The target is a bacterial DUF3764 domain-containing protein.

Target sequence: MKIIASIKLTKGYEHWKSAIESEHHKKTREDFGIFSLEFGYQEESGRVFIVEEMESAVSGNQFLAKNPDYVDEDGVDPSSLQVIVLKS

Starting antibody Fv, numbered sequentially along each chain: VH: EVQLQQSGAELVKPGASVKLSCKASGYTLTNDRIHWVKQRPGRGLEWIGRINLYSGIIKYNLKFKSKATLTVDKPSSTAYMQLSSLTSEDSAVYYCARQMQTRYRDDMYWGQGTTLTVSS VL: QAVVTQESALTTSPGETVTLTCRSSTGAITDSILANWVQEKPRHLFTGLIGGDYNRMPGVPARFSGSLIGNKAALTITGAQTEDEAIYFCALLNYKHMVFGGGTKLTVL

In silico complex, binder last:
Amino acid sequence: MKIIASIKLTKGYEHWKSAIESEHHKKTREDFGIFSLEFGYQEESGRVFIVEEMESAVSGNQFLAKNPDYVDEDGVDPSSLQVIVLKS
Amino acid sequence: EVQLQQSGAELVKPGASVKLSCKASGYTLTNDRIHWVKQRPGRGLEWIGRINLYSGIIKYNLKFKSKATLTVDKPSSTAYMQLSSLTSEDSAVYYCARQMQTRYRDDMYWGQGTTLTVSS
Amino acid sequence: QAVVTQESALTTSPGETVTLTCRSSTGAITDSILANWVQEKPRHLFTGLIGGDYNRMPGVPARFSGSLIGNKAALTITGAQTEDEAIYFCALLNYKHMVFGGGTKLTVL
């Protein structure tokens, strides 16, 4: 299943990018069936937009709830999370 | 088999510090966190904070941030909680609870508790 | 600050079905909140019953089940037994905090 996720950053884009490109973060999200294909930063909104492939819709909605350490480390605002499901 | 072994009862004087331990056995996960919980009679259960056994990442309840210090020794899979500047209000049973998460499960295992008595 | 509310006490009989509930002051329990159920027996014996995915912990009898009913987390004991007499706590976890309810004293007569 392909989605676009967007979320507001609290520690800036370079901080967020460095965190999500780490091998540990990649392994953790892939264990949840989440594979990031592309991403970009919209300076006007302070949001990142992420194109993701997901193995199951259930795994996507619970990632932040089950990985609370990443909220502060990645510098994201969970209440700003938006998800658009794409037909492929 | 997943087990938690907490350190033994402590009797300490006001003003001292104490370090409680919680040894986790069995395999570990990247989502493997030790929560610390305080129980006093008639006061219910209070969450102190959590520490990830894999990464060492910590989150405190703000009420306890100046009282408790959480650490982990990764090789031994042992979590520690140091309580400082002890008063009679710190007398309680302290639990560690191990939260082990996968994509499909969120398991919570409890230690046997450690009784702390702060007495002059 | 969230307040988690449980029934203070419930009485049931052997063989009956009883449901304990857990409600948050901040609103409905959504998929961003992980609800756990733990049993306390005498001498501070804590046993995890239901995990955050409403999963039954290993070794917990099948008569225990967790669910979401409307705005509340629920623990159901189908066919209560005398050894189920205990205090039952719910704990609600989000990305910031873990908050316990006050506990429900279950009496089985």
């Amino acid at each position: 299943m392909k989605i676009i996720a967007s979320i507001k950053l609290t520690k800036g884009y370079e901080h967020w990018k460095s965190a999500i490109e780490s091998e540990h973060h990649k392994k953790t999200r892939e264990d949840f069936g989440i594979f990031s294909l592309e991403f970009g930063y919209q300076e006007e909104s302070g949001r990142v937009f992420i194109v993701e492939e997901m193995e199951s819709a259930v795994s996507g909605n619970q990632f932040l709830a089950k990985n609370p350490d990443y909220v502060d480390e990645d510098g994201v605002d969970p209440s700003s999370l938006q998800v658009i499901v794409l037909k492929s | 088999e997943v087990q938690l072994q907490q350190s033994g009862a402590e009797l300490v004087k006001p003003g001292a510090s104490v370090k409680l331990s919680c040894k986790a056995s069995g395999y570990t996960l990247t989502n493997d966190r030790i929560h610390w919980v305080k129980q006093r009679p008639g006061r219910g259960l209070e969450w102190i904070g959590r520490i990830n056994l894999y990464s060492g990442i910590i989150k405190y309840n703000l009420k306890f941030k100046s009282k408790a210090t959480l650490t982990v020794d990764k090789p031994s899979s042992t979590a520690y909680m140091q309580l400082s500047s002890l008063t009679s209000e710190d007398s309680a049973v302290y639990y560690c609870a191990r939260q082990m998460q996968t994509r499909y499960r969120d398991d919570m295992y409890w230690g046997q508790g450690t009784t702390l008595t702060v007495s002059s | 600050q969230a307040v988690v509310t449980q029934e203070s006490a419930l009485t049931t009989s052997p063989g009956e079905t009883v449901t304990l509930t857990c409600r948050s002051s901040t609103g409905a329990i959504t998929d961003s909140i992980l609800a756990n159920w733990v049993q306390e027996k005498p001498r501070h014996l804590f046993t995890g019953l239901i995990g955050g995915d409403y999963n039954r912990m290993p070794g917990v009898p099948a008569r225990f089940s967790g669910s979401l009913i409307g705005n509340k987390a629920a623990l159901t004991i189908t066919g209560a037994q005398t050894e189920d007499e205990a205090i039952y706590f719910c704990a609600l976890l989000n990305y910031k905090h873990m908050v316990f309810g006050g506990g429900t004293k279950l009496t089985v007569l």

All structures and binding effects described here are computed predictions, not measurements.

What happens with heavy I57L/Q101W? In the starting design, heavy I57 in CDR-H2 rests against target D69 and E73, while heavy Q101 in CDR-H3 lies against target K66.

Result: Predicted affinity falls, so the starting design remains the parent sequence. The tryptophan reaches target F32 and N67 as well as K66, and heavy R33 gains a salt bridge to target D69, but the leucine loses target E73. Either that loss or the bulky ring could be responsible.

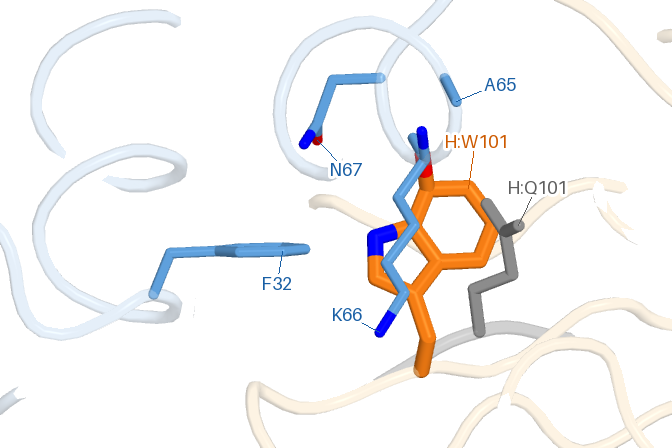
Heavy Q101W beside target F32, A65, K66 and N67, with the old side chain gray, the new one orange and target residues blue. Throughout, dashed lines are the polar contacts of just the one model drawn; the discussion ignores those that don't recur across predictions.

How does heavy Y104E fare? This CDR-H3 tyrosine only grazes target K66.

Result: Predicted affinity is essentially unchanged, and the replacement is not kept. The glutamate is just as marginal a neighbor of target K66, which suggests that an opposite charge adds little unless it is placed to form a pair.

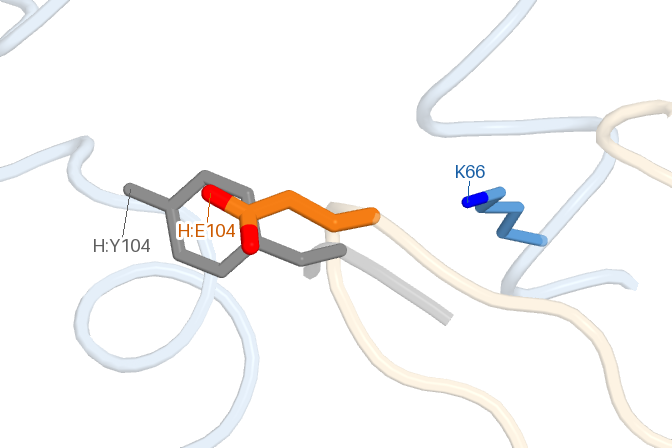
Heavy Y104E beside target K66.

What does heavy Q101Y do on its own? It puts an aromatic ring in place of the glutamine that lies against target K66.

Result: Predicted affinity falls. The tyrosine touches target F32, K66 and N67 and hydrogen bonds to the backbone of the last two. Heavy R33 also pairs with target D69, and light L34 meets target K66. These added contacts do not explain the decline, though a large ring may be awkward to accommodate here.

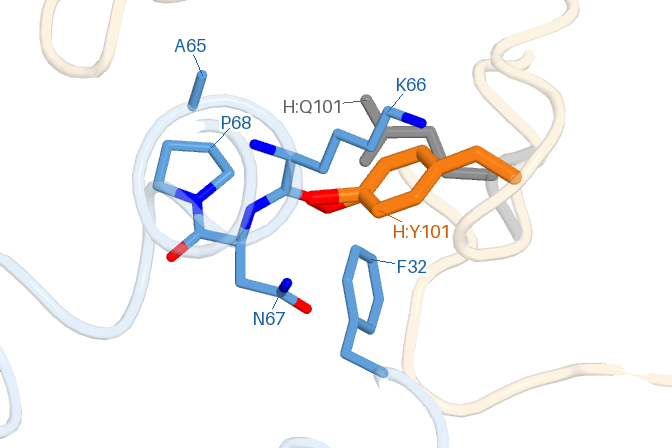
Heavy Q101Y with target F32, A65, K66, N67 and P68.

What about heavy Q101L with light H97G? The glutamine again starts against target K66, whereas light H97 in CDR-L3 makes no lasting contact with the target.

Result: Predicted affinity rises, and this variant becomes the parent sequence. The leucine stays against target K66, and the glycine makes no steady contact. Heavy N31 gains a hydrogen bond to the backbone of target K66, the backbone of heavy R105 bonds to the same residue, and heavy R33 pairs with target D69. Leucine may suit the lysine's hydrocarbon stem, or glycine may ease the shape of its loop; their contributions cannot be separated.

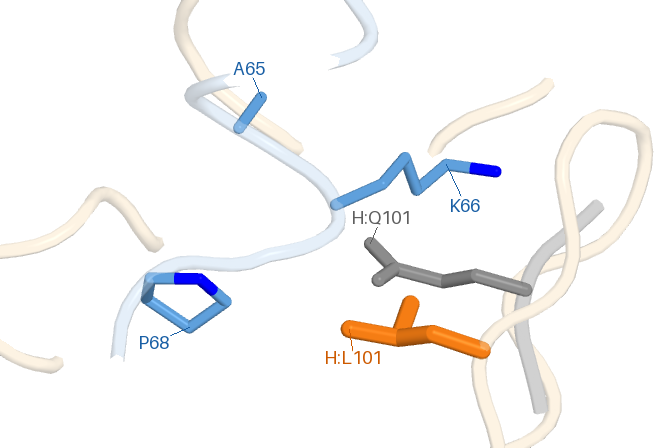
Heavy Q101L with target A65, K66 and P68.

How does CDR-H2 respond to heavy R50Y/I57P? Heavy R50 sits against target P68 and forms a salt bridge with target D69, and heavy I57 touches target D69 and E73.

Result: There is a large fall in predicted affinity. The tyrosine keeps target P68 but cannot supply the salt bridge, and the proline keeps only target D69. Also gone are the links from heavy N52, K59 and R105 to target D69, D72 and K66, respectively. Removing a positive charge beside this acidic patch probably hurts, and proline may distort the loop.

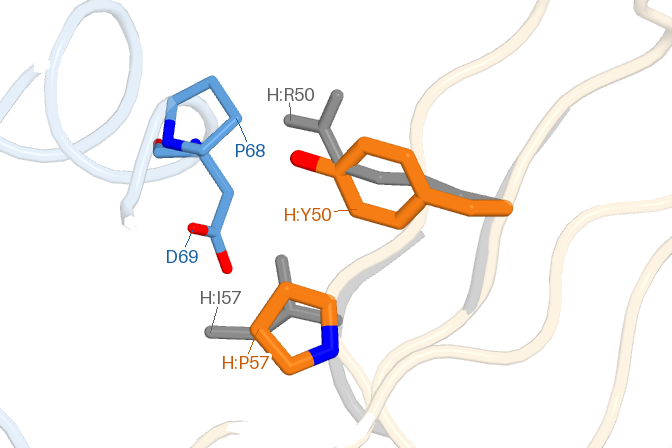
Heavy R50Y/I57P near target P68 and D69, with the old binder laid onto the new pose.

What follows from light D31Q/L34Q in CDR-L1? Light D31 just brushes target V58, N61 and A65, while light L34 nestles against target A65 and K66.

Result: Predicted affinity falls sharply. Light Q31 has no steady partner, and light Q34 trades the leucine's packing for a hydrogen bond to the backbone of target A65. Heavy T30 and S55 pick up contacts, but target K66 loses its bonds to heavy R105 and light D53. One plausible reading is that light position 34 needs a nonpolar side chain.

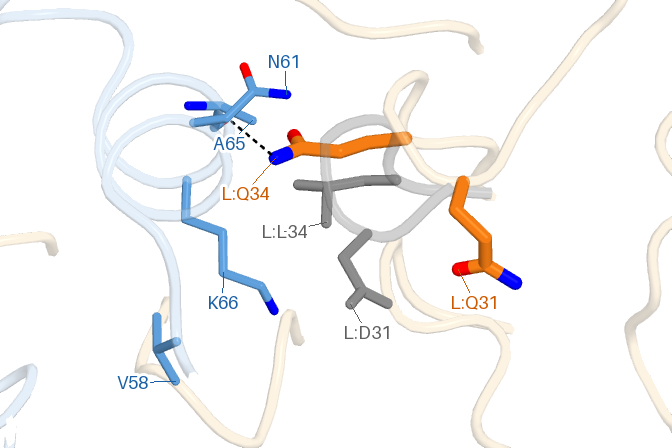
Light D31Q/L34Q with target V58, N61, A65 and K66.

Where does heavy T30Y/R103Y lead? Heavy T30 in CDR-H1 touches target H24. Heavy R103 in CDR-H3 lies against target F32, forms a salt bridge with target E55 and bonds through its backbone to target K66.

Result: Predicted affinity falls steeply. The complex cannot be modelled reliably, so the new contacts are unknown. Tyrosine cannot reproduce the arginine's charge pairing, a likely cost, although the added bulk at heavy position 30 may also matter.

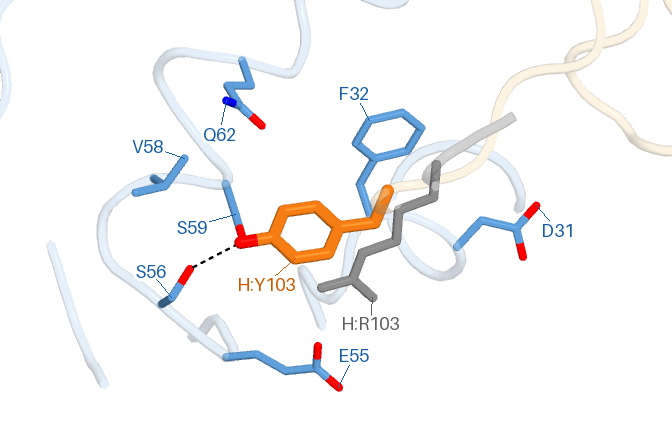
Heavy R103Y with nearby target residues, including F32, E55 and S59.

What is the effect of light L34P/Y95V? Light L34 contacts target A65 and K66, and the ring of light Y95 in CDR-L3 lies across target P68, V71 and P78.

Result: The pair brings a large fall in predicted affinity, with no dependable binding geometry. Valine is probably too short to cover the nonpolar patch under the tyrosine, and proline may reshape CDR-L1.

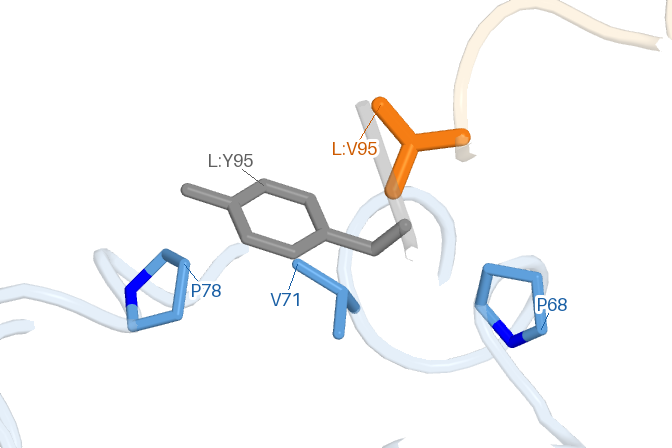
Light Y95V with target P68, V71 and P78.

How does heavy R50Y behave alongside light D31T? The arginine contacts target P68 and pairs with target D69, while the aspartate skims target V58, N61 and A65.

Result: Predicted affinity falls far below that of the parent sequence. The tyrosine lies against target D69 and hydrogen bonds to its backbone, and the threonine only grazes target A65. Despite gains elsewhere, light L34 loses target A65 and heavy R105 loses its bond to target K66. Both variants carrying heavy R50Y fare badly, which points toward the missing arginine, though neither tests it alone.

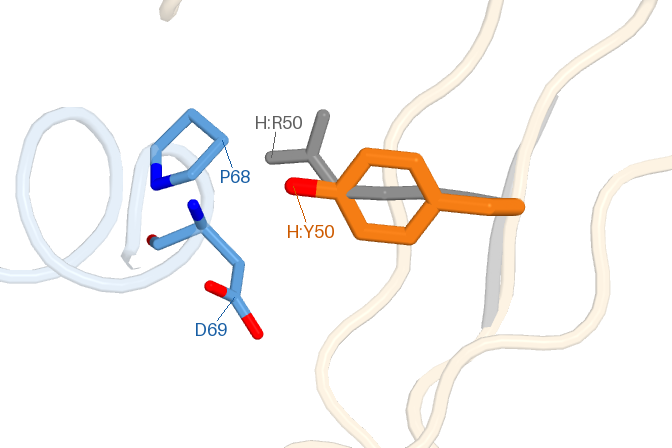
Heavy R50Y near target P68 and D69, with the old binder laid onto the new pose.

What comes of heavy I57L with light Y95F? The isoleucine touches target D69 and E73, and the tyrosine covers target P68, V71 and P78.

Result: Conservative as both replacements are, predicted affinity falls sharply. Each new side chain keeps the same partners, and heavy R33 adds packing against target D69, but heavy N31 and R105 lose their hydrogen bonds to target K66. The local contacts do not explain so large a change; a subtle shift in how the antibody sits may be involved.

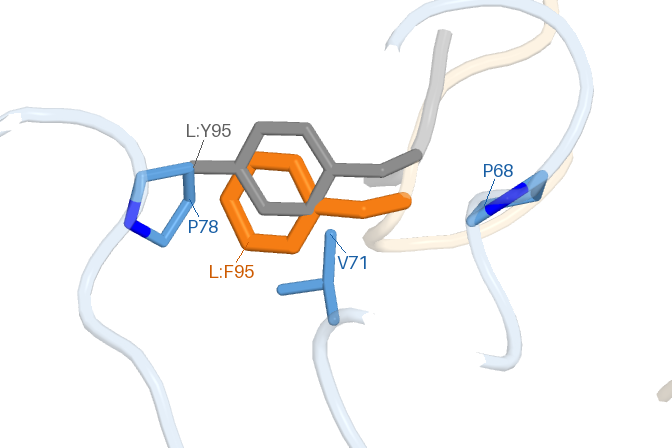
Light Y95F beside target P68, V71 and P78.

How does heavy T30R/R50K compare? Heavy T30 rests against target H24, and heavy R50 engages target P68 and D69.

Result: Predicted affinity falls by a wide margin. The new arginine touches target H24, K27 and T28 and forms a salt bridge with target D31. The lysine still pairs with target D69, but both it and heavy R33 lose target P68, and the hydrogen bonds from heavy N31 to target K66 and heavy N52 to target D69 disappear. Charge alone may not suffice at heavy position 50, or the new arginine may pull the antibody out of place.

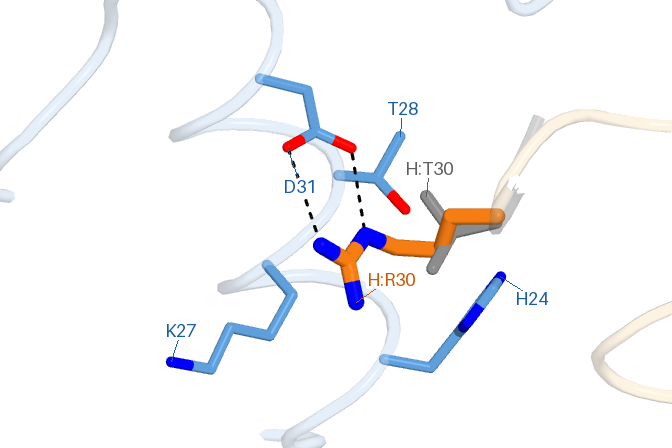
Heavy T30R near target H24, K27, T28 and D31, with the old binder laid onto the new pose.

What does light D53T do? This CDR-L2 aspartate forms a salt bridge with target K66.

Result: Predicted affinity rises, and the replacement joins the parent sequence. The threonine has no steady target contact, but heavy R103 now reaches target S59, light D31 meets target V58, and light L34 meets target Q62. Meanwhile, heavy R33 and N52 lose their bonds to target D69, and heavy I57 leaves target E73. Releasing the salt bridge may let the antibody settle against the target helix that carries V58, S59 and Q62.

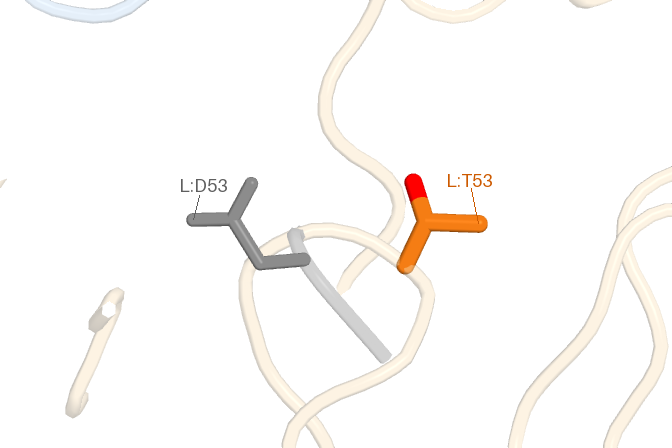
Light D53T, with the old binder laid onto the new pose and no target residue close enough to be drawn.

What about heavy N31F? In the parent sequence, this CDR-H1 asparagine hydrogen bonds to the backbone of target K66.

Result: Predicted affinity falls. The phenylalanine leans against target T28 instead. Its ring cannot make the hydrogen bond, and the new packing apparently does not compensate.

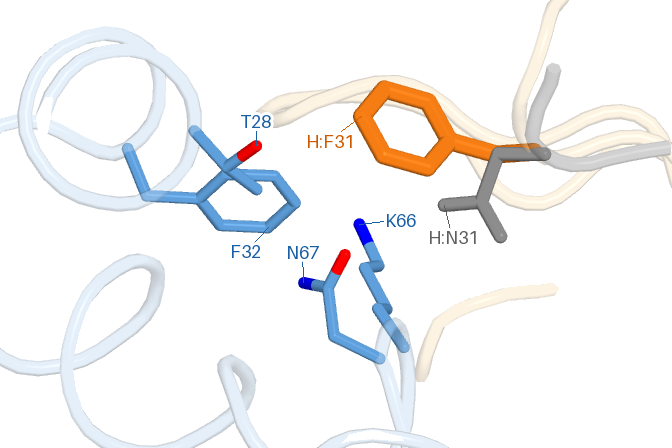
Heavy N31F with target T28, F32, K66 and N67.

How does heavy N31D/L101D turn out? Both original residues engage target K66, the asparagine by a hydrogen bond to its backbone and the leucine by packing.

Result: The fall in predicted affinity is large. Heavy D101 still touches target K66, but heavy D31 merely skirts target H24, T28, N67 and Y70. Heavy Y54 and K59 gain contacts, while heavy R103, heavy R105 and light D31 lose theirs with target S59, K66 and V58, respectively. Aspartate cannot donate a hydrogen bond as asparagine does, and burying a charge without a salt bridge is probably costly.

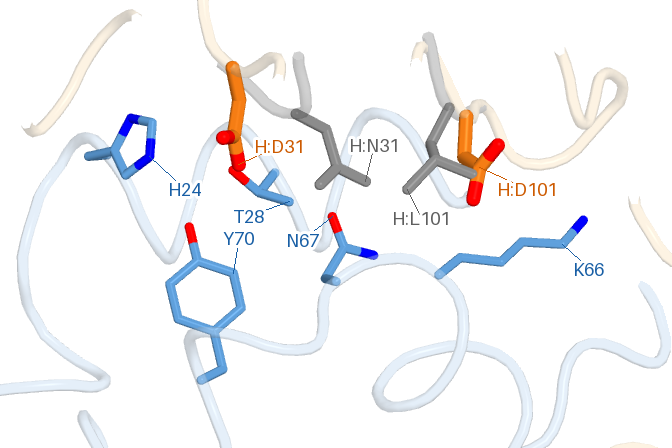
Heavy N31D/L101D near target H24, T28, K66, N67 and Y70, with the old binder laid onto the new pose.

What happens with light L34H? The leucine now fits against target Q62, A65 and K66.

Result: Predicted affinity falls steeply, and the modelled complex is too uncertain to give contacts. This single replacement shows that the position matters in its own right. A flat, polar ring probably fits this helical surface less well than leucine, consistent with the earlier glutamine and proline variants.

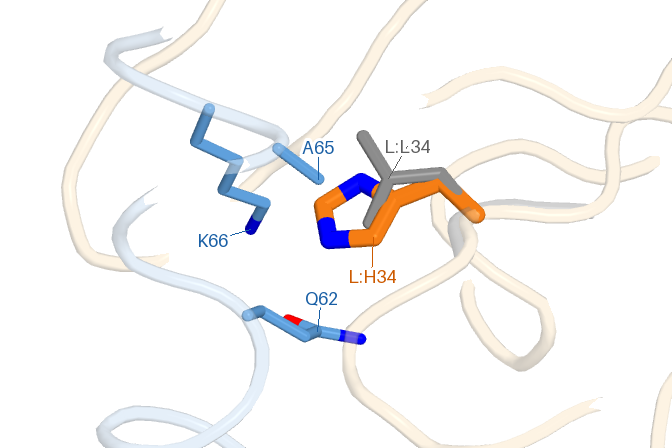
Light L34H near target Q62, A65 and K66, with the variant laid onto the earlier design's pose.

How does heavy N31P fare with light Y95R? The asparagine bonds to the backbone of target K66, and the tyrosine spans target P68, V71 and P78.

Result: Predicted affinity falls a long way, and no trustworthy arrangement of the complex emerges. Proline lacks the asparagine's hydrogen bond donor, and arginine would bring charge to a nonpolar patch, so either could be responsible.

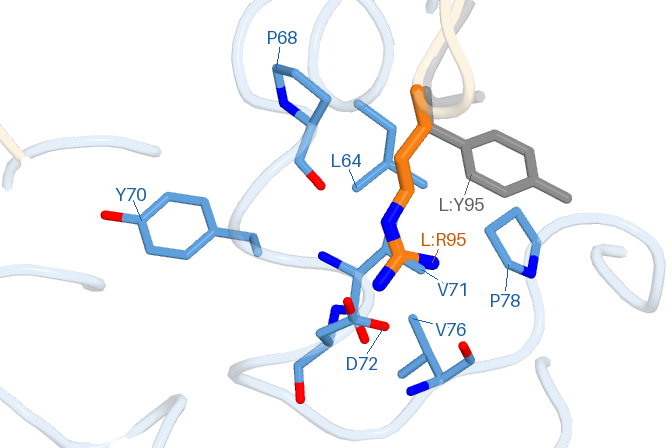
Light Y95R near target residues including P68, V71 and P78, with the variant laid onto the earlier design's pose.

The best design overall carries heavy Q101L and light D53T/H97G. Its predicted affinity is far above that of the start, and its interface is modelled with confidence.

Final sequence: VH: EVQLQQSGAELVKPGASVKLSCKASGYTLTNDRIHWVKQRPGRGLEWIGRINLYSGIIKYNLKFKSKATLTVDKPSSTAYMQLSSLTSEDSAVYYCARQMLTRYRDDMYWGQGTTLTVSS VL: QAVVTQESALTTSPGETVTLTCRSSTGAITDSILANWVQEKPRHLFTGLIGGTYNRMPGVPARFSGSLIGNKAALTITGAQTEDEAIYFCALLNYKGMVFGGGTKLTVL

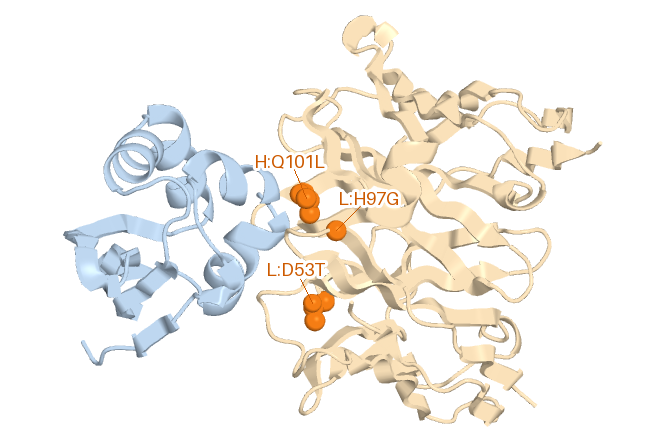
The whole final complex, with the target pale blue, the binder pale orange and the side chains that differ from the start as orange spheres.

The predictions favor a binder built around target K66. Heavy N31 and R33 hydrogen bond to its backbone, the backbones of heavy T102, R103 and R105 bond to it too, and heavy L101 and light L34 lie against it. That suggests keeping a small hydrogen bond donor at heavy 31 and medium-sized aliphatic side chains at heavy 101 and light 34. At light 53, neutral threonine is preferred to aspartate, even at the cost of a salt bridge.

Around this center, the predictions favor tyrosine at light 95 over target P68, V71 and P78, arginine at heavy 103 for target F32 and E55, and heavy R50 and I57 beside target P68 and D69, although these preferences rest on paired replacements. Light D31, G52 and Y54 complete the interface along target V58 and Q62. The changes to avoid appear to be aromatic rings or aspartate at heavy 31 and 101, polar side chains at light 34, and prolines at contact positions. Extra contacts alone are a poor guide, since several variants gain them while predicted affinity falls.